# Interface replacements in a minibinder against a Chromatiaceae HIRAN domain-containing protein

The starting design is a 91-residue minibinder that sets a strand, a loop and a helix against its target, a HIRAN domain-containing protein from Chromatiaceae. All structures and effects on binding described here are computed predictions, not measurements.

Target sequence: MSHPQRPAASVHEPCLDEAIIGRHLVIQRSRLAGFRHHEAPALLPALRAGSHLTLTAERDNPHDDDAVAIHWQGHMLGYLPRGENLVVARLLARQRRLSARIRRLVPDAEHNQRLQIEVLMH

Starting design: MEELIEEIKEVLKKLAKEMKGKPEIVEYEGFRFYLAFYRNENGVEAFLSVEPEDEEPEEDLFTLSNLSEEMKEFIADLAEDILEILEEASQ

Co-folded model of the target and the binder:
Amino acid sequence: MSHPQRPAASVHEPCLDEAIIGRHLVIQRSRLAGFRHHEAPALLPALRAGSHLTLTAERDNPHDDDAVAIHWQGHMLGYLPRGENLVVARLLARQRRLSARIRRLVPDAEHNQRLQIEVLMH
Amino acid sequence: MEELIEEIKEVLKKLAKEMKGKPEIVEYEGFRFYLAFYRNENGVEAFLSVEPEDEEPEEDLFTLSNLSEEMKEFIADLAEDILEILEEASQ
């Protein structure tokens, strides 16, 4: 028997405010690692569902060759979790066009639970 | 894996004709591949999710931590194939 329909992918998410001309594939949804240790507490009031995020491969990261850093308007928010970064790291190494956006913001949650993002390939 | 790719292509072709994305499920080697596909006024959006058959889905997250490196590499390849199919469907 198939799993139930995915509520997280529900068409009730209007945070796709910017029309993505053409197409994209949502390949991953994740929480961020390290959110508390960067600029994030001061930035939280400005973040919104749908906010555009950028991904940067940090191949010179001494702790993880597959590290992927996440920024908002040049401000560091954190990293993709180590167990969840390989697909994105490989696609970035293949020079695919990737972006990310905030899917859900839960201000009252534990800090590593406050921000959910999704990664898109164009 | 080639058989899985062909099955996914057929599912995506069917879904490309619909305006509403209902997930379709393909089971392969102990995993479920959830595919959803819908069209809006500016283009086409697709979703891919992969999870072990014996796990309950997380509420709002695709978890990749339970997948092998081999499966993650396969997912990267599959994502590129799906995007090619999506380009065709956008015409």

The binder's third strand, through Val44, Ala46 and Leu48, pairs with the backbone of target Gly22, His24 and Val26. The following loop lies over target Gln28 to Arg31, and the second helix covers target Leu86, Val87 and Leu91. Acidic binder side chains meet the target arginines around these surfaces.

Each variant is made from the parent sequence, the best binder so far, and its replacements are carried forward only if it improves on that parent.

## L61I and A76K

Binder Leu61, in the loop, rests against target Ser30, Arg31 and Gln116, while Ala76, in the second helix, touches target Leu91. The predicted outcome for engagement of the target is a large loss. No reliable pose emerges. Lysine may be too long and too positive for a hydrophobic site ringed by arginines, although the altered branching at position 61 could also contribute.

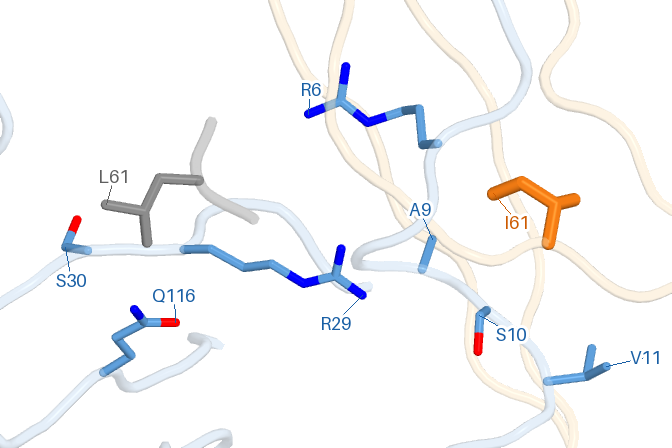
L61I overlaid on the parent pose, with the old side chain gray, the new one orange and target residues, including Arg29, Ser30 and Gln116, blue. Each close-up shows one of several predicted models, with close polar atoms joined by dashes; the text counts only contacts that most of the models share.

## E53I and E80R

Binder Glu53, in a loop, has no stable target contact, whereas helical Glu80 touches target Leu91 and forms salt bridges with target Arg94 and Arg96. The change is predicted to hurt binding severely. The binder adopts a different pose in which neither new residue holds a contact. Repulsion between Arg80 and the target arginines is a plausible cause.

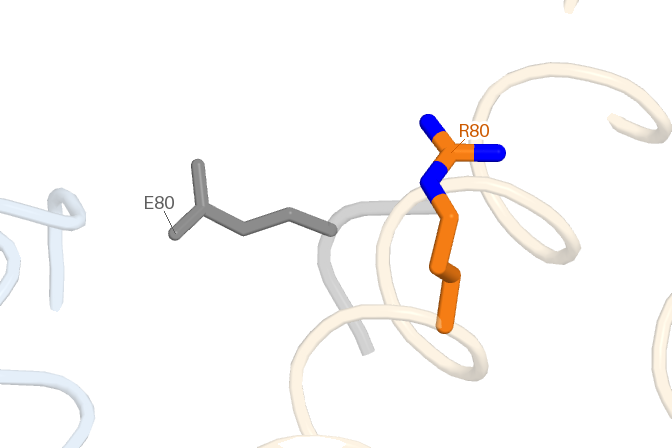
E80R with the parent binder overlaid on the new pose, where no target residue is near enough to draw.

## L64I and L86Y

Binder Leu64, in the loop, contacts target Gln28 and Glu84, and binder Leu86, late in the second helix, grazes target Arg23 and His24. Modelled in complex with the target, this variant is seemingly a weaker binder. Ile64 keeps the same partners, while Tyr86 lies against target Arg23 and hydrogen-bonds to the target Gly22 backbone. The pose shifts, however, and binder Val44 loses its backbone bond to target His24, which may outweigh the added contacts.

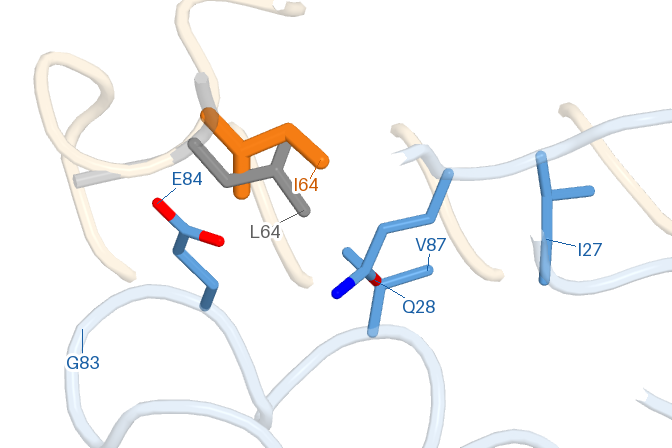
L64I beside target Gln28, Glu84 and Val87.

## E53K, D60K and E80D

Binder Glu53 has no lasting partner, loop residue Asp60 pairs with target Arg103 and Arg104, and Glu80 pairs with target Arg94 and Arg96. The predicted affinity trails that of the parent sequence by a wide margin. The binder cannot be placed with confidence. Added positive charge probably suits this basic surface poorly, and the shorter Asp80 may not reach both arginines.

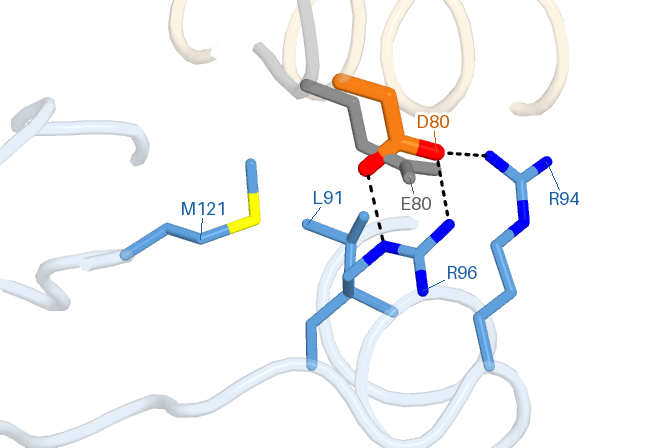
E80D beside target Leu91, Arg94, Arg96 and Met121.

## Y34F, E45K and D77P

Binder Tyr34, on the second strand, makes no consistent contact. Glu45, on the third, touches target His24 and pairs with target Arg101, while helical Asp77 pairs with target Arg94. In the modelled complex, these replacements are strongly affinity-reducing. No dependable pose results. Two salt-bridging acids are gone and proline is likely to distort the helix, but these effects cannot be separated.

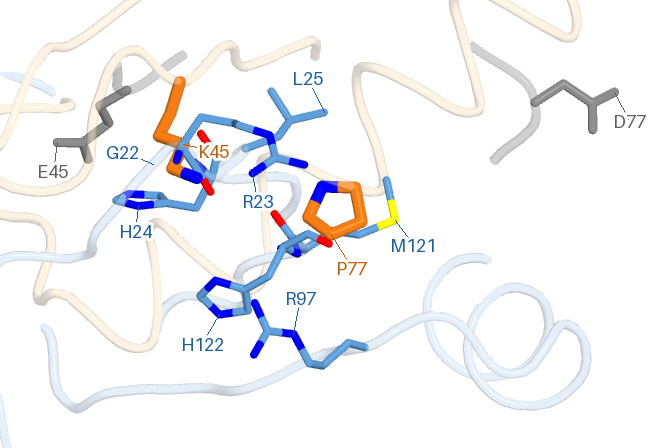
E45K and D77P overlaid on the parent pose, with target Arg23, His24, Arg97 and Met121.

## E80D and L86H

Binder Glu80 bridges target Arg94 and Arg96, and binder Leu86 lightly brushes target Arg23 and His24. The computed outcome for target engagement is a large loss. The pose is uncertain. Aspartate preserves the charge, so reach may matter at position 80, though the histidine could equally be responsible.

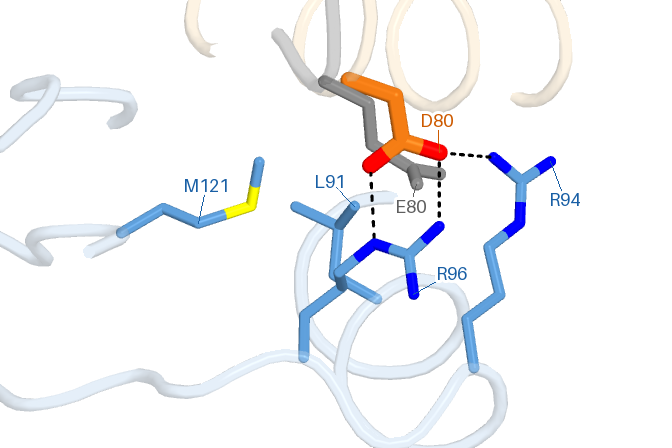
E80D with target Leu91, Arg94, Arg96 and Met121.

## A46G, E53S and L86H

Binder Ala46 pairs with the backbone of target His24 and Val26, Glu53 has no stable partner, and Leu86 skims target Arg23 and His24. The change is expected to hurt binding greatly. Gly46 retains its backbone bonds and His86 meets target Arg23, but the shifted pose lacks the bond between binder Val44 and target His24. The same bond is lost in the L86Y variant, suggesting that a ring at position 86 disturbs strand pairing. Glycine may also loosen the strand.

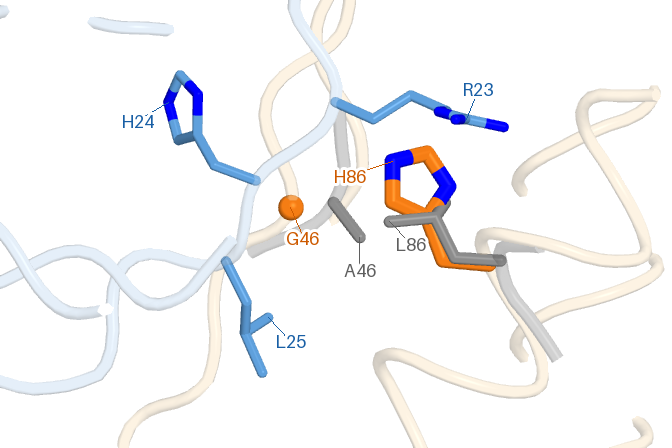
A46G and L86H beside target Arg23, His24 and Leu25.

## R32P and L61V

Binder Arg32, on the second strand, has no regular target contact, while Leu61 sits against target Ser30, Arg31 and Gln116. As modelled, the variant appears to be a much weaker binder. There is no trustworthy pose to explain why. Proline may disrupt the binder's own sheet, and valine may fill the leucine site incompletely.

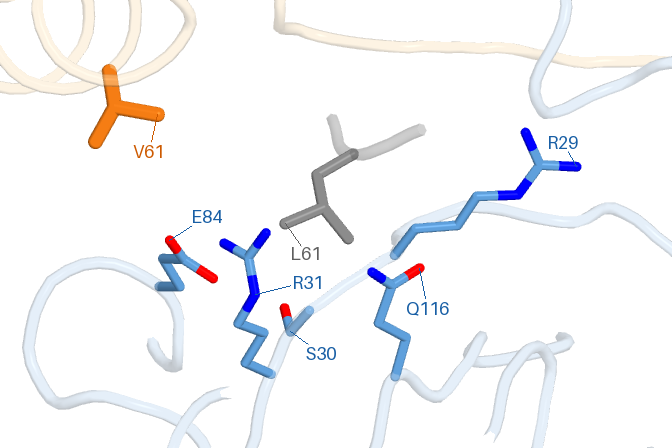
L61V overlaid on the parent pose, near target Ser30, Arg31 and Gln116.

## G43Y, A79Y and L83S

Binder Gly43, on the third strand, grazes target Gly22. In the second helix, Ala79 just reaches target Leu25, Ile27 and Met121, and Leu83 rests on target Met121 and His122. The predicted affinity roughly equals that of the parent sequence, which is retained.

Tyr43 meets target His24, and Tyr79 contacts target Leu25, Ile27 and Val87, with a hydrogen bond to the Ile27 backbone. Ser83 largely lets go of its partners, and binder Leu48 loses its backbone bond to target Val26 as the pose shifts. Gains and losses may cancel.

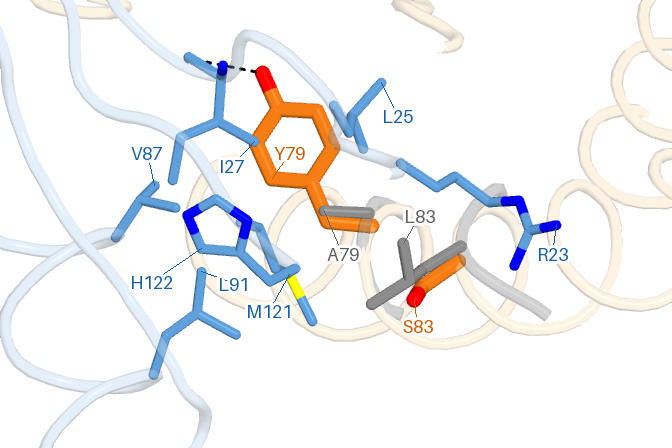
A79Y and L83S among target Leu25, Ile27, Val87, Met121 and His122.

## D60N, E73P and A76G

Binder Asp60 pairs with target Arg103 and Arg104, helical Glu73 pairs with target Arg90 and Arg94, and Ala76 touches target Leu91. For the binder in complex, the variant is predicted to be sharply affinity-reducing. No convincing pose is found. Proline and glycine both tend to destabilize helices, which may compound the removal of two negative charges.

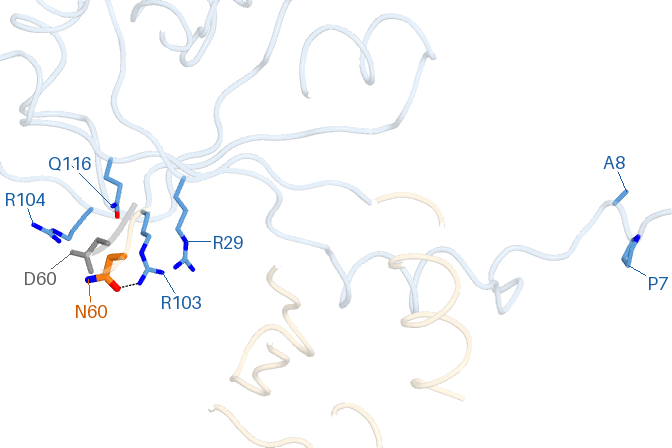
D60N near target Arg103, Arg104 and Gln116.

## L48A, L64F and E87R

Binder Leu48 bonds to the backbone of target Val26, Leu64 touches target Gln28 and Glu84, and helical Glu87 pairs with target Arg23. The predicted result for engagement is a large loss. The binder's placement is unresolved. Possible causes include reduced packing around the strand, crowding by phenylalanine and repulsion from target Arg23.

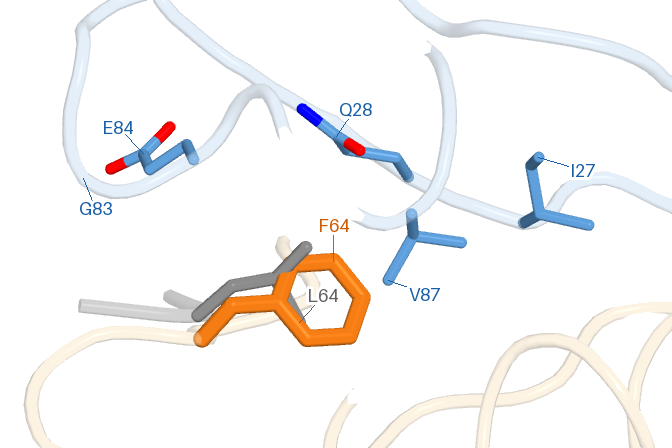
L64F overlaid on the parent pose, near target Gln28, Glu84 and Val87.

## Y34M and D60L

Binder Tyr34 lacks a persistent target contact, while Asp60 forms salt bridges with target Arg103 and Arg104. The change is computed to hurt binding severely. It yields no reliable pose. Leucine cannot pair with arginine and may sit poorly in this polar site, while methionine could alter packing within the binder.

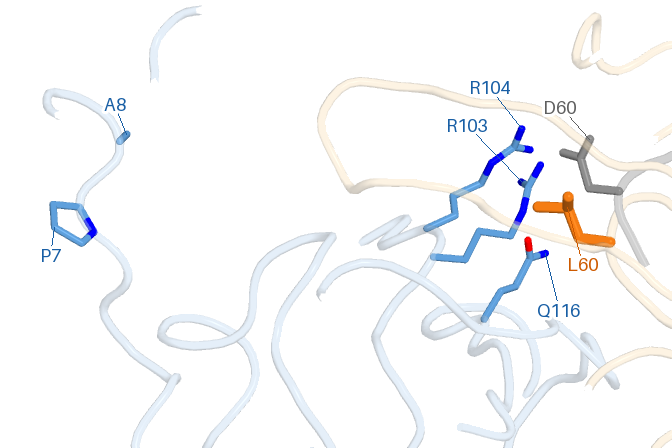
D60L near target Arg103, Arg104 and Gln116.

## F62G and A79S

Binder Phe62, in the loop, lies against target Gln28 and Arg29, and Ala79 grazes target Leu25, Ile27 and Met121. Modelled with the target, the variant is seemingly a stronger binder, and it becomes the parent sequence.

Gly62 only brushes target Arg29, and Ser79 keeps the alanine's light contacts. A shift in pose brings binder Val44, Leu48 and Glu80 against target Ala19, Leu25 and Met121, respectively, although the backbone bonds to target His24 are lost. The contacts do not clearly explain the gain; a more flexible loop may let the rest of the interface settle.

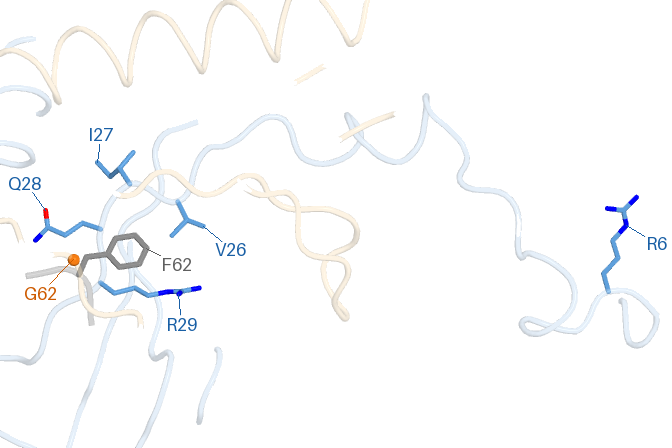
F62G beside target Ile27, Gln28 and Arg29.

## N40D, T63G and L86V

Binder Asn40, on the second strand, and Thr63, in the loop, have no stable contacts, and binder Leu86 grazes target His24. The predicted affinity exceeds that of the parent sequence, so all three replacements are carried forward.

Asp40 rests on target Ile20 and hydrogen-bonds to its backbone, while Gly63 and Val86 hold no lasting contact. In the shifted pose, binder Asn42 gains a backbone bond to target Gly22 and Val44 regains its bond to target His24, though Glu73 loses target Arg94. Longer pairing along the strand may underlie the gain, but no single replacement can be credited.

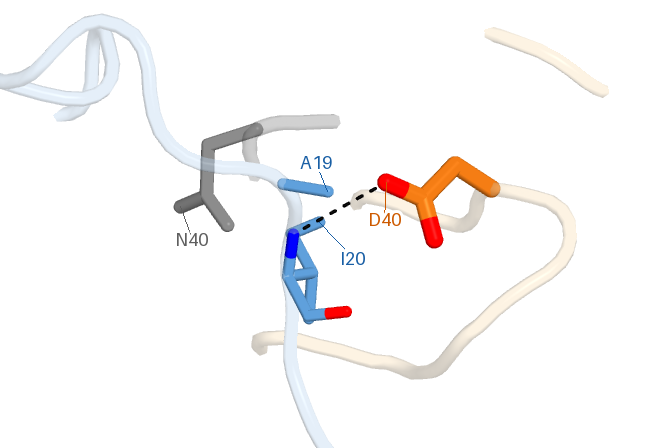
N40D with the parent binder overlaid on the new pose, beside target Ala19 and Ile20.

## D60G, G62F and L83Q

Binder Asp60 now pairs with target Arg104 and hydrogen-bonds to target Gln116. Gly62 has no regular partner, and Leu83 contacts target His24, Met121 and His122. In the modelled complex, this variant is affinity-reducing.

Gly60 makes only glancing contacts. Phe62 covers target Ile27 to Arg29, with a backbone bond to Arg29, and Gln83 adds hydrogen bonds to the backbone of target Arg23 and Leu25. The pose shifts, however, separating binder Asp40 and Asn42 from target Ile20 and Gly22, which may cost more than the new contacts provide.

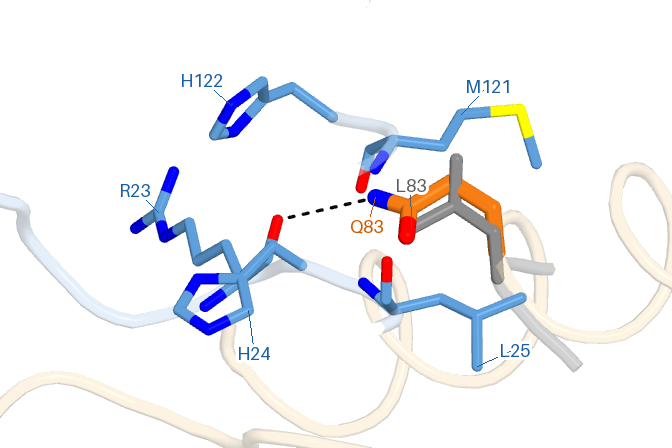
L83Q among target Arg23, His24, Leu25, Met121 and His122.

## G62F and L83Q

Binder Gly62 makes no persistent contact, and Leu83 sits against target His24, Met121 and His122. The predicted outcome for target engagement is a loss. Phe62 and Gln83 form the same hydrogen bonds as in the preceding variant, and the bonds to target Ile20 and Gly22 again disappear. These two replacements therefore suffice for a loss without D60G, possibly by drawing the binder out of its extended pairing.

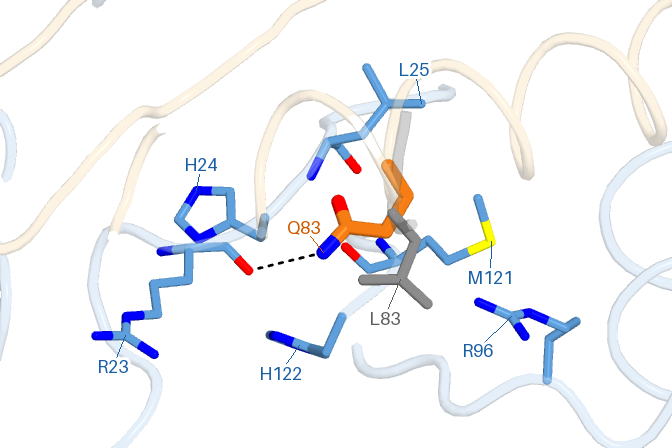
L83Q with target Arg23, Leu25, Arg96 and Met121.

## E59D, G62F and L83Q

Binder Glu59, in the loop, skims target Arg6 and Val11. Gly62 has no stable partner, and Leu83 touches target His24, Met121 and His122. The change is predicted to hurt binding. Asp59 holds no contact, Phe62 and Gln83 repeat their hydrogen bonds, and target Ile20 and Gly22 again lose binder Asp40 and Asn42. Shortening this peripheral acid apparently does not offset the other two replacements.

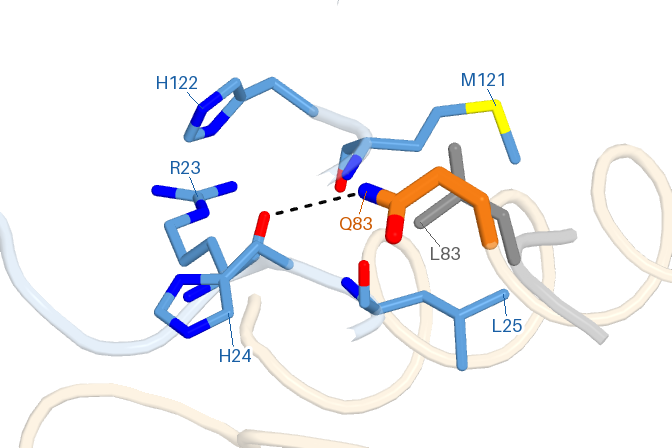
L83Q beside target Arg23, His24, Leu25 and His122.

## A76S and L83V

Binder Ala76 touches target Leu91, and Leu83 contacts target His24, Met121 and His122. Modelled in complex, the variant is seemingly a weaker binder. Ser76 still meets target Leu91, while Val83 contacts target Leu25 and Met121 but neither histidine. A hydroxyl against a hydrophobic side chain, the shorter reach of valine, or both may account for the loss.

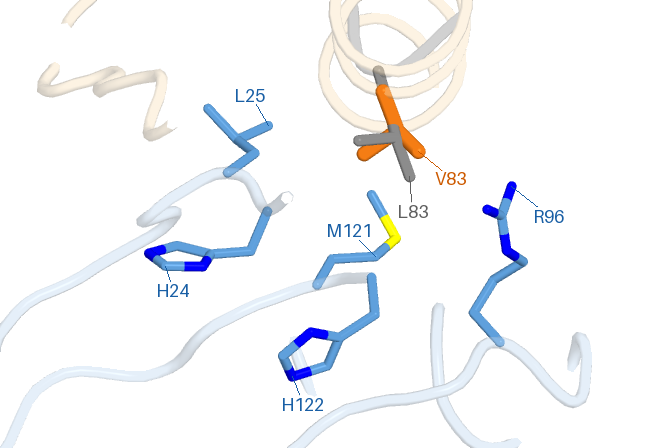
L83V among target His24, Leu25, Met121 and His122.

## The design with N40D, F62G, T63G, A79S and L86V

The best design overall carries these five replacements. Its interface is modelled with confidence, and its predicted binding is far better than that of the starting design.

Final design: MEELIEEIKEVLKKLAKEMKGKPEIVEYEGFRFYLAFYRDENGVEAFLSVEPEDEEPEEDLGGLSNLSEEMKEFIADLSEDILEIVEEASQ

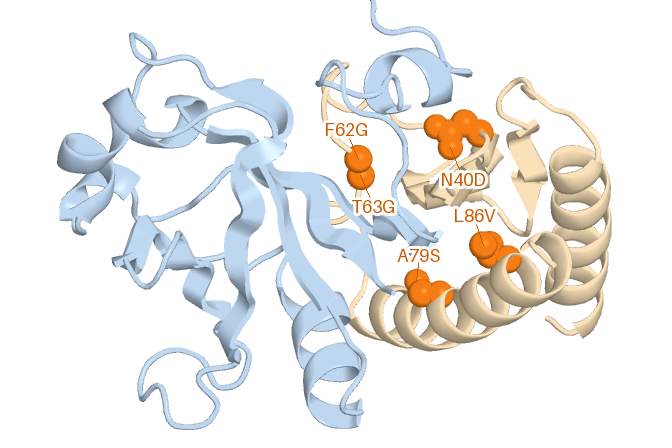
The whole final complex, with the target pale blue, the binder pale orange and the side chains that differ from the start as orange spheres.

## What the predictions favor

The predictions favor a binder that pairs its strand, at positions 44 to 48, with target Gly22 to Val26, and extends that contact through Asp40 and Asn42 toward target Ile20. They also favor acids opposite the target's arginines: binder Glu45, Glu58, Asp60, Glu73 and Asp77 face target Arg101, Arg31, Arg104, Arg90 and Arg94, respectively, and the longer reach of glutamate appears useful at position 80, between target Arg94 and Arg96.

Nonpolar packing comes from binder Ile75, Ala76 and Ile82 against target Val87, Leu91 and Leu25, and from leucines at binder positions 61, 64 and 83. The best design has glycines at loop positions 62 and 63 and compact residues at 79 and 86, although Tyr79 is tolerated alongside Tyr43 and Ser83.

Because every variant combines replacements, preferences at single positions remain inferences. With that caution, the predictions argue against turning interface acids into lysine or arginine, placing proline or glycine within the binder's strands and second helix, and adding side-chain contacts at the expense of backbone pairing with the target.